User: How can a binder grip a site that mixes greasy aromatic rings, charged side chains and a loop with polar backbone groups to satisfy? That is the problem posed by this surface of DNA polymerase III subunit chi from Alphaproteobacteria.

The target sequence is: MSEVRFYHLTRTSLDSALYGILEKAVGQGMRTVVDAGSPERAEQLSAQLWTVQPSGFLPHGTAKDGMPERQPIYIGENSENLNGATLLVMLGGQAPPDPEAFSLCCLVFEDRDADAVVLARKSWKSLKEAGGFLSYWQQGENGGWQKTA

The starting minibinder, 71 residues long, is: QLTEEEIEKIREKKRFVYKMFLKLEDNGPKNPEIFKKYKKKALEAADILIELSDEYSEKLNKLKKEIEEIR

Structure prediction before any mutation:
Amino acid sequence: MSEVRFYHLTRTSLDSALYGILEKAVGQGMRTVVDAGSPERAEQLSAQLWTVQPSGFLPHGTAKDGMPERQPIYIGENSENLNGATLLVMLGGQAPPDPEAFSLCCLVFEDRDADAVVLARKSWKSLKEAGGFLSYWQQGENGGWQKTA
Amino acid sequence: QLTEEEIEKIREKKRFVYKMFLKLEDNGPKNPEIFKKYKKKALEAADILIELSDEYSEKLNKLKKEIEEIR
Repeated sequence: MSEVRFYHLTRTSLDSALYGILEKAVGQGMRTVVDAGSPERAEQLSAQLWTVQPSGFLPHGTAKDGMPERQPIYIGENSENLNGATLLVMLGGQAPPDPEAFSLCCLVFEDRDADAVVLARKSWKSLKEAGGFLSYWQQGENGGWQKTA
Repeated sequence: QLTEEEIEKIREKKRFVYKMFLKLEDNGPKNPEIFKKYKKKALEAADILIELSDEYSEKLNKLKKEIEEIR
């Protein structure tokens, strides 16, 4: 049964937190789809990921880059698994349309984004009522992730 | 520390290095002169990125070595 993790960002920006999640996934050999919700948002996020760590290098692609099957991280307009991913990342509190299509799903949302927090709560309730395997993670005082549900 | 212009140049060069790596790895350009051009440009861009970094970039040095080894 696939796990759906809710990552509630209370201390770091989305692009910084996402970079860390994706870097860890790559280090564990997991290929990832990030559902950015639109082509425009996917390009914006890709641009941020290339530079959020100035000395870092996190290979990834979008539709504009082509060759989706070659990308260890694919940032797409939806959750379509074009690169053989085992990890799906949803943004803005949106529930994955088919969480069982991936080994792990992460819903990443910022506390400062009130609409995302509201949507994340609705997503939690809906997935829980459907019998989902859920966990809830919040940033502690040192910025590390702590499971709270 | 980095200006918006410097950040944009870094983004463009990182994307360029990665794009060239994929093209070289994916059977390489069939034209030998285009293959040499892509390889040269990718290595030059990687060197610029390493010089501009304030921090260690092990992944960039590793990628540079991989590009050097593509035939």

Reply: It needs both nonpolar packing and well-placed polar groups. In the starting design, binder helix 1 lies across the target's Trp50 and reaches its Met67 and Arg70, while a binder loop and helix 3 meet the target loop carrying Ser55 and Phe57. All structures and binding outcomes here are computed estimates, and none has been measured.

User: In the first trial, how does the binder substitution Tyr18Asn fare against the starting design?

Reply: It is predicted to fare far better, and becomes the running best. On helix 1, the tyrosine rests against the target's Trp50, Pro59, His60 and Gln71. Asparagine keeps the packing on Trp50 and Pro59 and a hydrogen bond to Gln71, and adds one to the His60 backbone. Elsewhere, binder Val17 gains contact with target Phe57, binder Ser57 settles against target Ser55, and binder Leu60 shifts from Phe57 to Ser55. The smaller side chain may let the whole binder seat better.

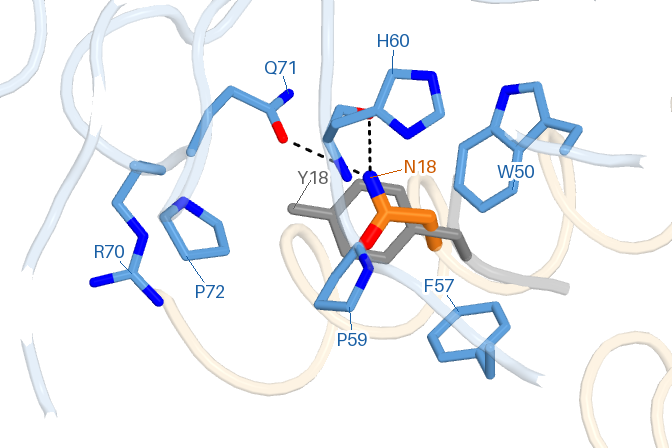
Tyr18Asn is shown with the old side chain in gray, the new one in orange and target residues, including Trp50, Pro59, His60 and Gln71, in blue. Only one of the repeated predictions is pictured each time, with dashes for its possible hydrogen bonds; the text goes by what most predictions agree on, which may be fewer bonds.

User: Could Ser53Ile weaken the interaction with the target?

Reply: Yes, it is predicted to weaken it greatly, so serine stays. This binder loop residue only grazes the target's Ser55, whereas isoleucine presses against it. Binder Tyr56 gains contact with target Pro54, but binder Ser57 loses its packing and hydrogen bond to Ser55, and binder Glu25 loses its salt bridge to target Arg70. The added bulk seems to displace more useful interactions.

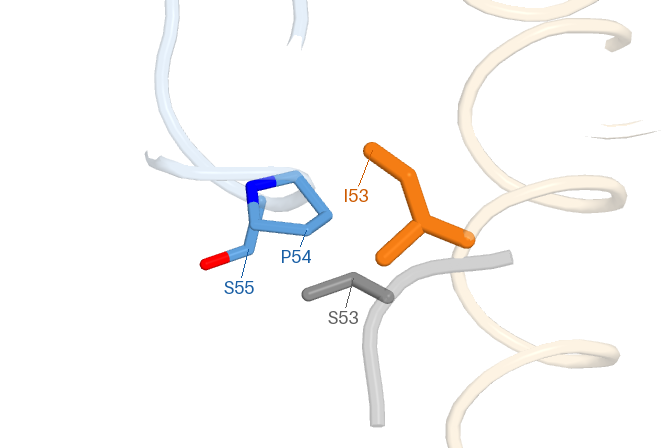
Ser53Ile is shown beside target Pro54 and Ser55.

User: If the Leu63Arg variant were built, would it beat the running best?

Reply: Probably not; it is predicted to fall far short, and is dropped. Either side chain reaches from helix 3 to the target's Phe57, but the variant loses the contacts of binder Leu2 with target Pro54 and binder Leu60 with target Ser55. A long, charged residue may suit this nonpolar spot poorly and shift the binder.

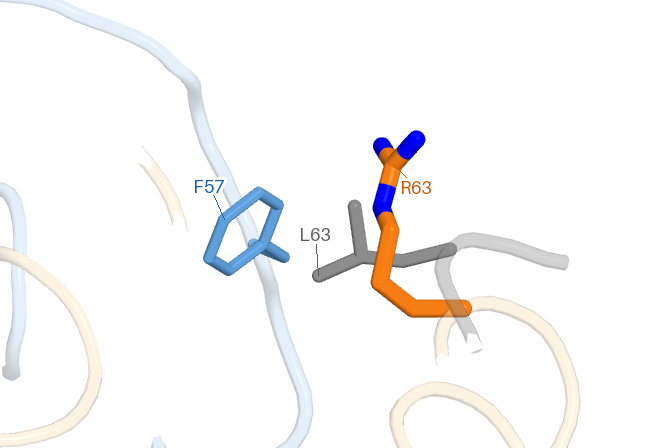
Leu63Arg is shown with target Phe57.

User: Does Leu22Val lose or gain affinity relative to the running best?

Reply: It loses a great deal of predicted affinity, so leucine stays. Both residues touch the target's Met67 and Arg70 from helix 1. Although binder Asp26 gains contact with Met67, binder Glu25 loses its salt bridge to Arg70, and binder Ser57 no longer packs against target Ser55. Valine is shorter and less comfortable in a helix, which could disturb the fit.

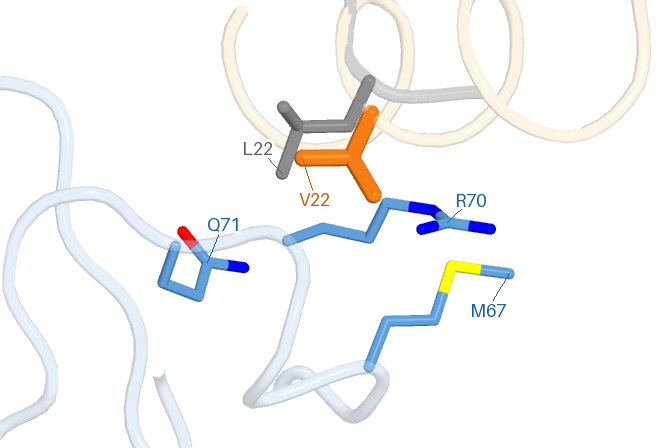
Leu22Val is shown near target Met67, Arg70 and Gln71.

User: Does Arg11His impair binding?

Reply: No; predicted binding is about the same, and the running best is unchanged. The helix 1 arginine lies against the target's Ala47, Trp50 and Thr51 and hydrogen-bonds to the Ala47 backbone. Histidine keeps only the packing on Ala47 and Trp50, which suggests that this is enough here.

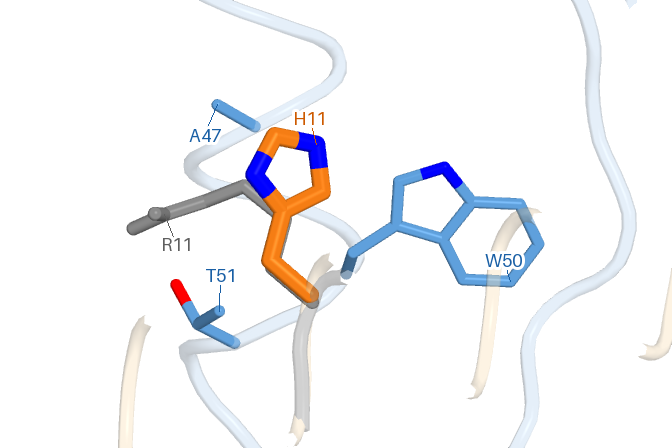
Arg11His is shown with target Ala47, Trp50 and Thr51.

User: Is the Leu63Trp version a better binder than the running best?

Reply: No, it is predicted to be a much poorer one, and is set aside. Tryptophan meets the target's Phe57 just as leucine does, so the contacts don't explain the drop. Taken with the arginine result, it suggests that binder position 63 has little room for larger side chains.

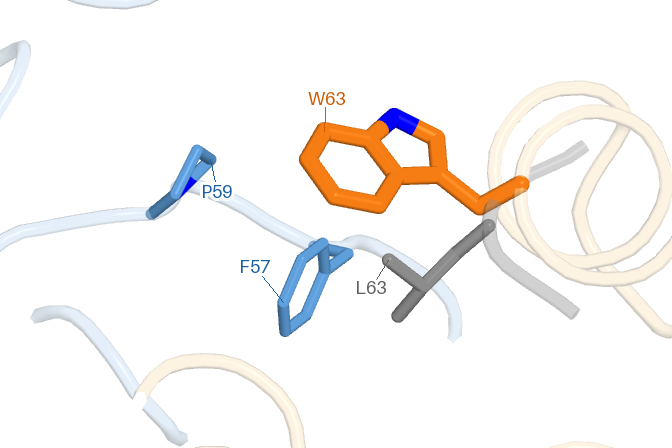
Leu63Trp is shown beside target Phe57 and Pro59.

User: How does Asn18His fare compared with the running best?

Reply: It fares about equally in the predictions, so asparagine stays. Histidine keeps the packing on the target's Trp50 and Pro59 and the hydrogen bond to its Gln71, but leans on target His60 instead of bonding to its backbone. That backbone bond therefore looks dispensable.

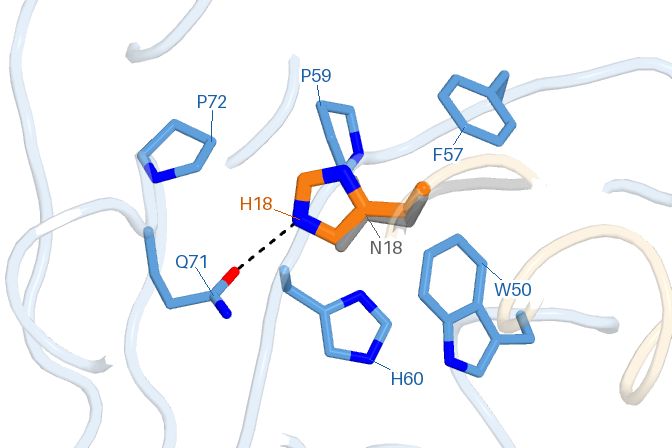
Asn18His is shown among target residues including Trp50, Pro59, His60 and Gln71.

User: Could Ile7Gln weaken the interaction?

Reply: Unlikely; it is expected to stay similar, and the running best keeps isoleucine. That helix 1 residue sits against the target's Thr51, which glutamine only brushes. The contact appears to contribute little.

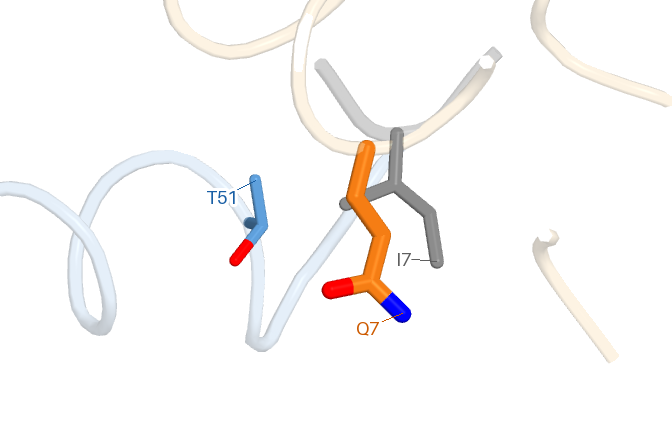
Ile7Gln is shown next to target Thr51.

User: Assuming the Lys23Leu variant were built, would it beat the running best?

Reply: Most likely, yes; it is predicted to bind better and becomes the running best, carrying Tyr18Asn with it. Both lysine and leucine contact the target's Met67 from helix 1, so no new partner accounts for the gain. An uncharged, greasy side chain is plausibly a better match for methionine.

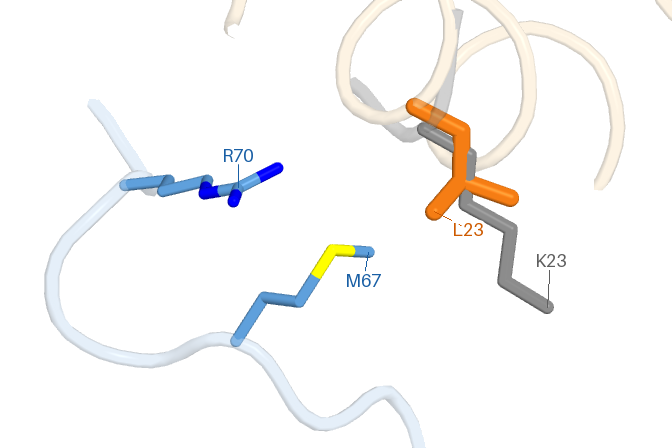
Lys23Leu is shown with target Met67 and Arg70.

User: Does Asn18Met lose or gain affinity?

Reply: Neither, by prediction, so asparagine again stays. Methionine gives up the hydrogen bonds to the target's His60 and Gln71, and nestles against its Trp50, Phe57, Pro59 and Pro72. Since asparagine, histidine and methionine perform alike, the original gain may owe more to removing the bulky tyrosine than to any particular hydrogen bond.

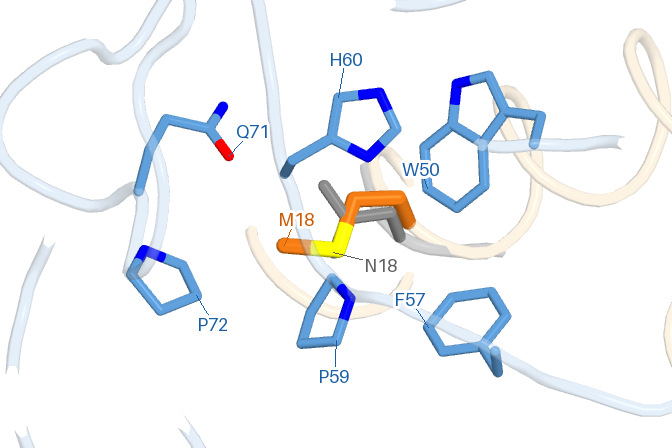
Asn18Met is shown among target residues including Trp50, Phe57, Pro59 and Pro72.

User: Does Arg15Val impair binding?

Reply: Yes, predicted binding is badly impaired, and arginine is retained. In the running best, this helix 1 residue forms salt bridges with the target's Glu43 and Asp65, hydrogen-bonds to its Thr62 and lies against its Trp50 and Asp65. Valine keeps only the Trp50 contact. It has neither the reach nor the charge for this acidic patch, which probably explains the loss.

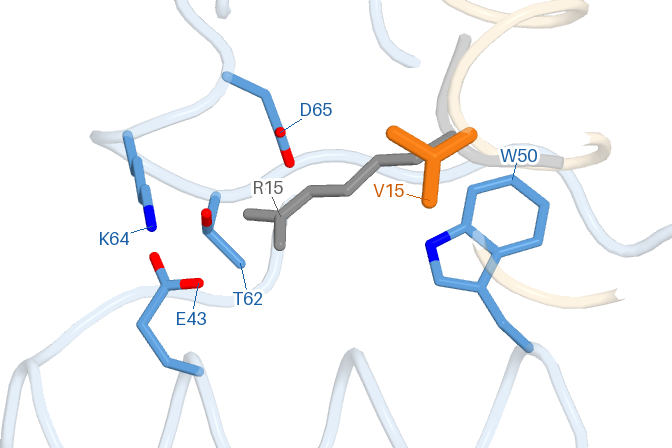
Arg15Val is shown with target Glu43, Trp50, Thr62 and Asp65.

User: Is the Ser57Thr version a better binder than the running best?

Reply: No, it is computed to be far poorer, and is not kept. The binder's loop serine fits against target Ser55 and hydrogen-bonds to its backbone. Threonine also has a hydroxyl, yet it loses the bond and makes only glancing contact. Its extra methyl group may prevent the close approach needed.

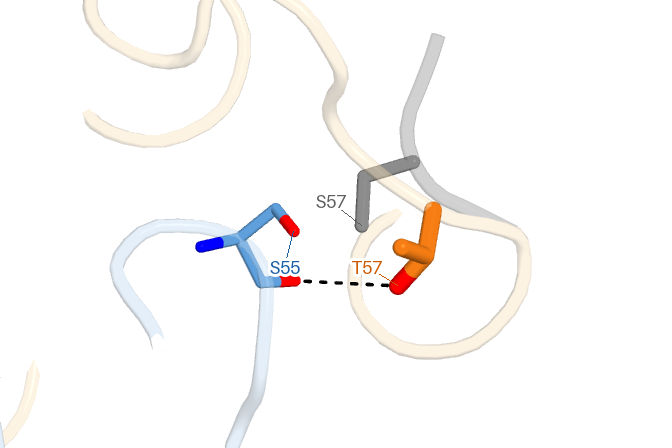
Ser57Thr is shown beside target Ser55.

User: How does Leu60Ala fare against the running best?

Reply: It is predicted to fare far worse, so leucine stays. Leucine reaches from helix 3 to the target's Ser55, while alanine makes no lasting target contact. Binder Tyr56 now touches Ser55, but binder Ser57 loses its hydrogen bond there, and binder Arg15 loses its links to target Glu43 and Thr62. Such scattered changes suggest that the leucine helps set the binder's orientation.

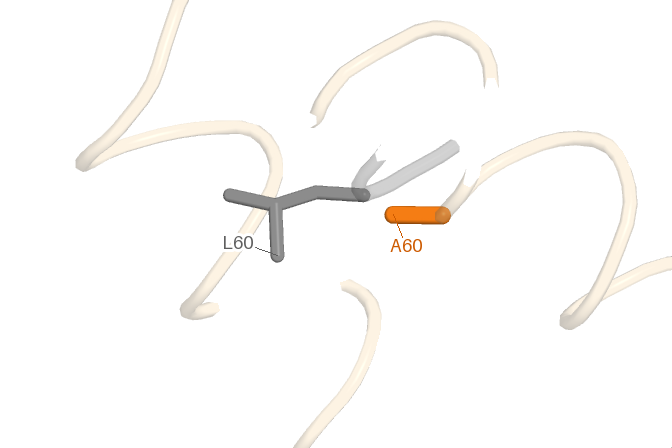
Leu60Ala is shown with the old binder laid onto the new pose and no target residue close enough to draw.

User: Could Ile10Val weaken the interaction?

Reply: Yes, the prediction is a large weakening, and the substitution is dropped. Both helix 1 residues merely skim the target's Trp50, Thr51 and Pro54, so the contacts leave this result unexplained.

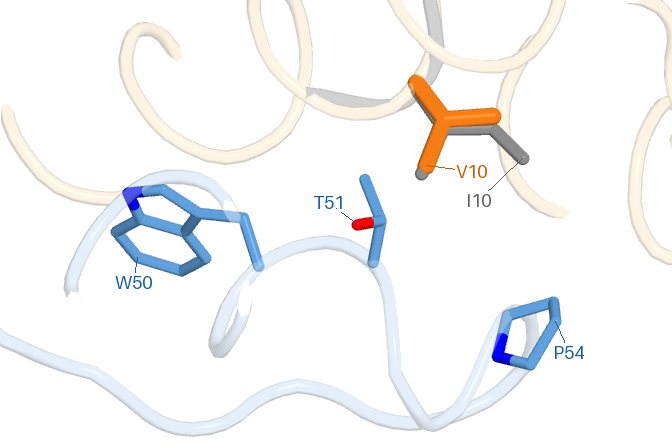
Ile10Val is shown near target Trp50, Thr51 and Pro54.

User: If built, would the Lys14Trp variant beat the running best?

Reply: Probably not; it is expected to fall far short, so lysine stays. From helix 1, lysine hydrogen-bonds to the backbone of the target's Trp50, Gln53, Pro54 and Gly56, and lies against its Trp50 and Phe57. The tryptophan variant cannot be placed reliably on the target, so its contacts are unknown. A bulky ring presumably cannot replace a small ammonium group surrounded by carbonyl oxygens.

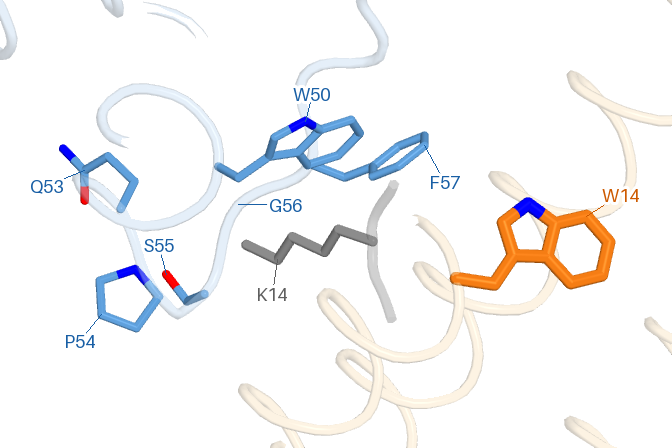
Lys14Trp is shown with target Trp50 and the loop from Gln53 to Phe57.

User: Does Lys14Glu lose or gain affinity?

Reply: It loses heavily in predicted affinity and is also discarded. Again there is no trustworthy bound arrangement to inspect. A carboxylate cannot donate lysine's hydrogen bonds and would likely repel the target's backbone oxygens, so being flexible and charged does not seem sufficient.

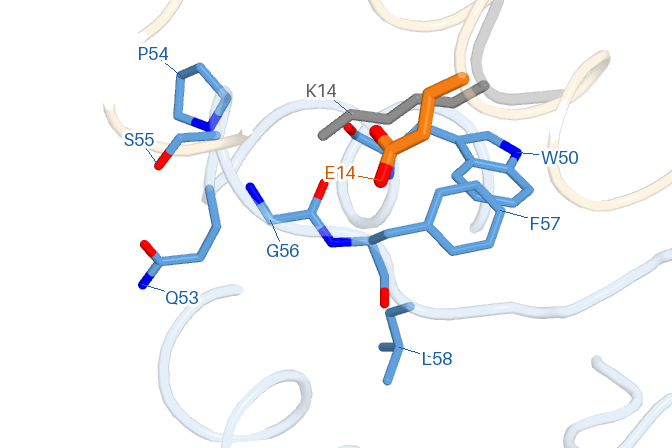
Lys14Glu is shown laid onto the earlier design's pose, with target Trp50 and residues Gln53 to Leu58.

User: Does Arg15Asp impair binding?

Reply: Yes, modelled binding is severely impaired, and the running best stands. The variant's placement is too uncertain to assign contacts. Aspartate would bring negative charge toward the target's Glu43 and Asp65, where arginine forms salt bridges. Together with the valine result, this points to a need for a long, positive side chain.

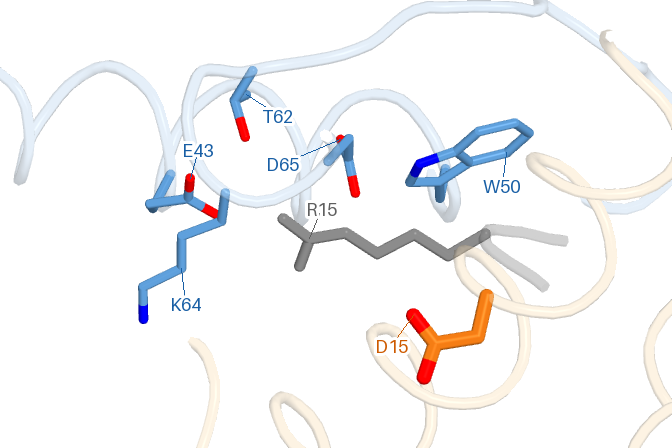
Arg15Asp is shown with target Glu43, Trp50, Thr62 and Asp65.

User: Is the Asn27Gly version a better binder than the running best?

Reply: Yes, it is predicted to be the better binder, and becomes the running best. Neither residue at this binder loop position holds a stable contact with the target. Elsewhere, binder Asn18 gains contact with target Phe57, while binder Leu23 loses its contact with target Met67. These shifts don't clearly explain the gain, though glycine may ease the turn after helix 1 by allowing backbone angles that strain other residues.

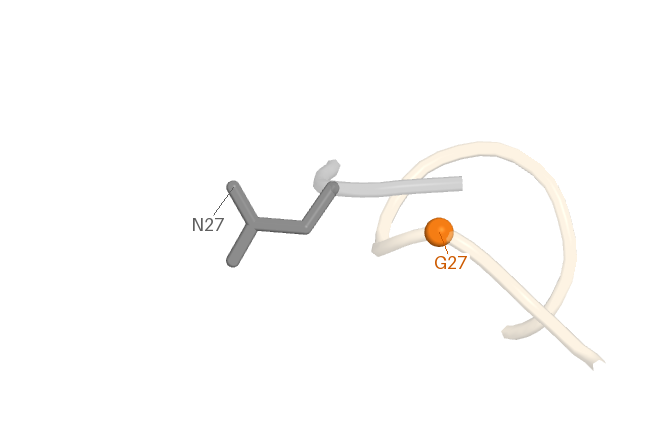
Asn27Gly is shown with no target residue near enough to draw.

User: Which design is best overall?

Reply: The one combining Tyr18Asn, Lys23Leu and Asn27Gly. It is predicted to bind far better than the start, and its interface is modelled with confidence.

Its sequence is: QLTEEEIEKIREKKRFVNKMFLLLEDGGPKNPEIFKKYKKKALEAADILIELSDEYSEKLNKLKKEIEEIR

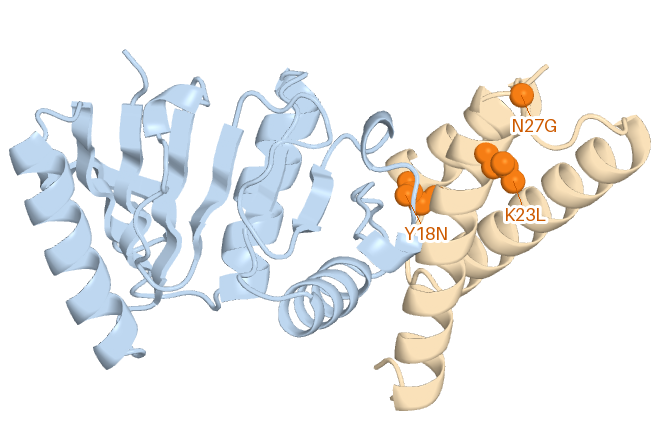
The whole final complex is shown with the target in pale blue, the binder in pale orange and the side chains that differ from the start as orange spheres.

User: What does this target want from a binder?

Reply: The predictions favor two positive anchors on binder helix 1: Lys14, donating hydrogen bonds to the target backbone around Trp50 and the following loop, and Arg15, reaching the target's Glu43 and Asp65. At binder position 18, beside target Trp50 and Pro59, they favor something less bulky than tyrosine, whether asparagine, histidine or methionine. Farther along, binder Leu22 covers target Met67 and Arg70, while binder Glu25 and Asp26 pair with that arginine. Leucine is preferred to lysine at binder position 23, although its target contact does not persist, and glycine to asparagine at 27.

Against the target's Ser55 and Phe57, the predictions favor small serines at binder positions 53 and 57 and leucines at 60 and 63. Binder positions 7 and 11 tolerate glutamine and histidine, respectively. The changes to avoid in the binder, on these predictions, are removing or reversing the charge at 14 or 15, enlarging 53, 57 or 63, and trimming the nonpolar side chains at 10, 22 or 60.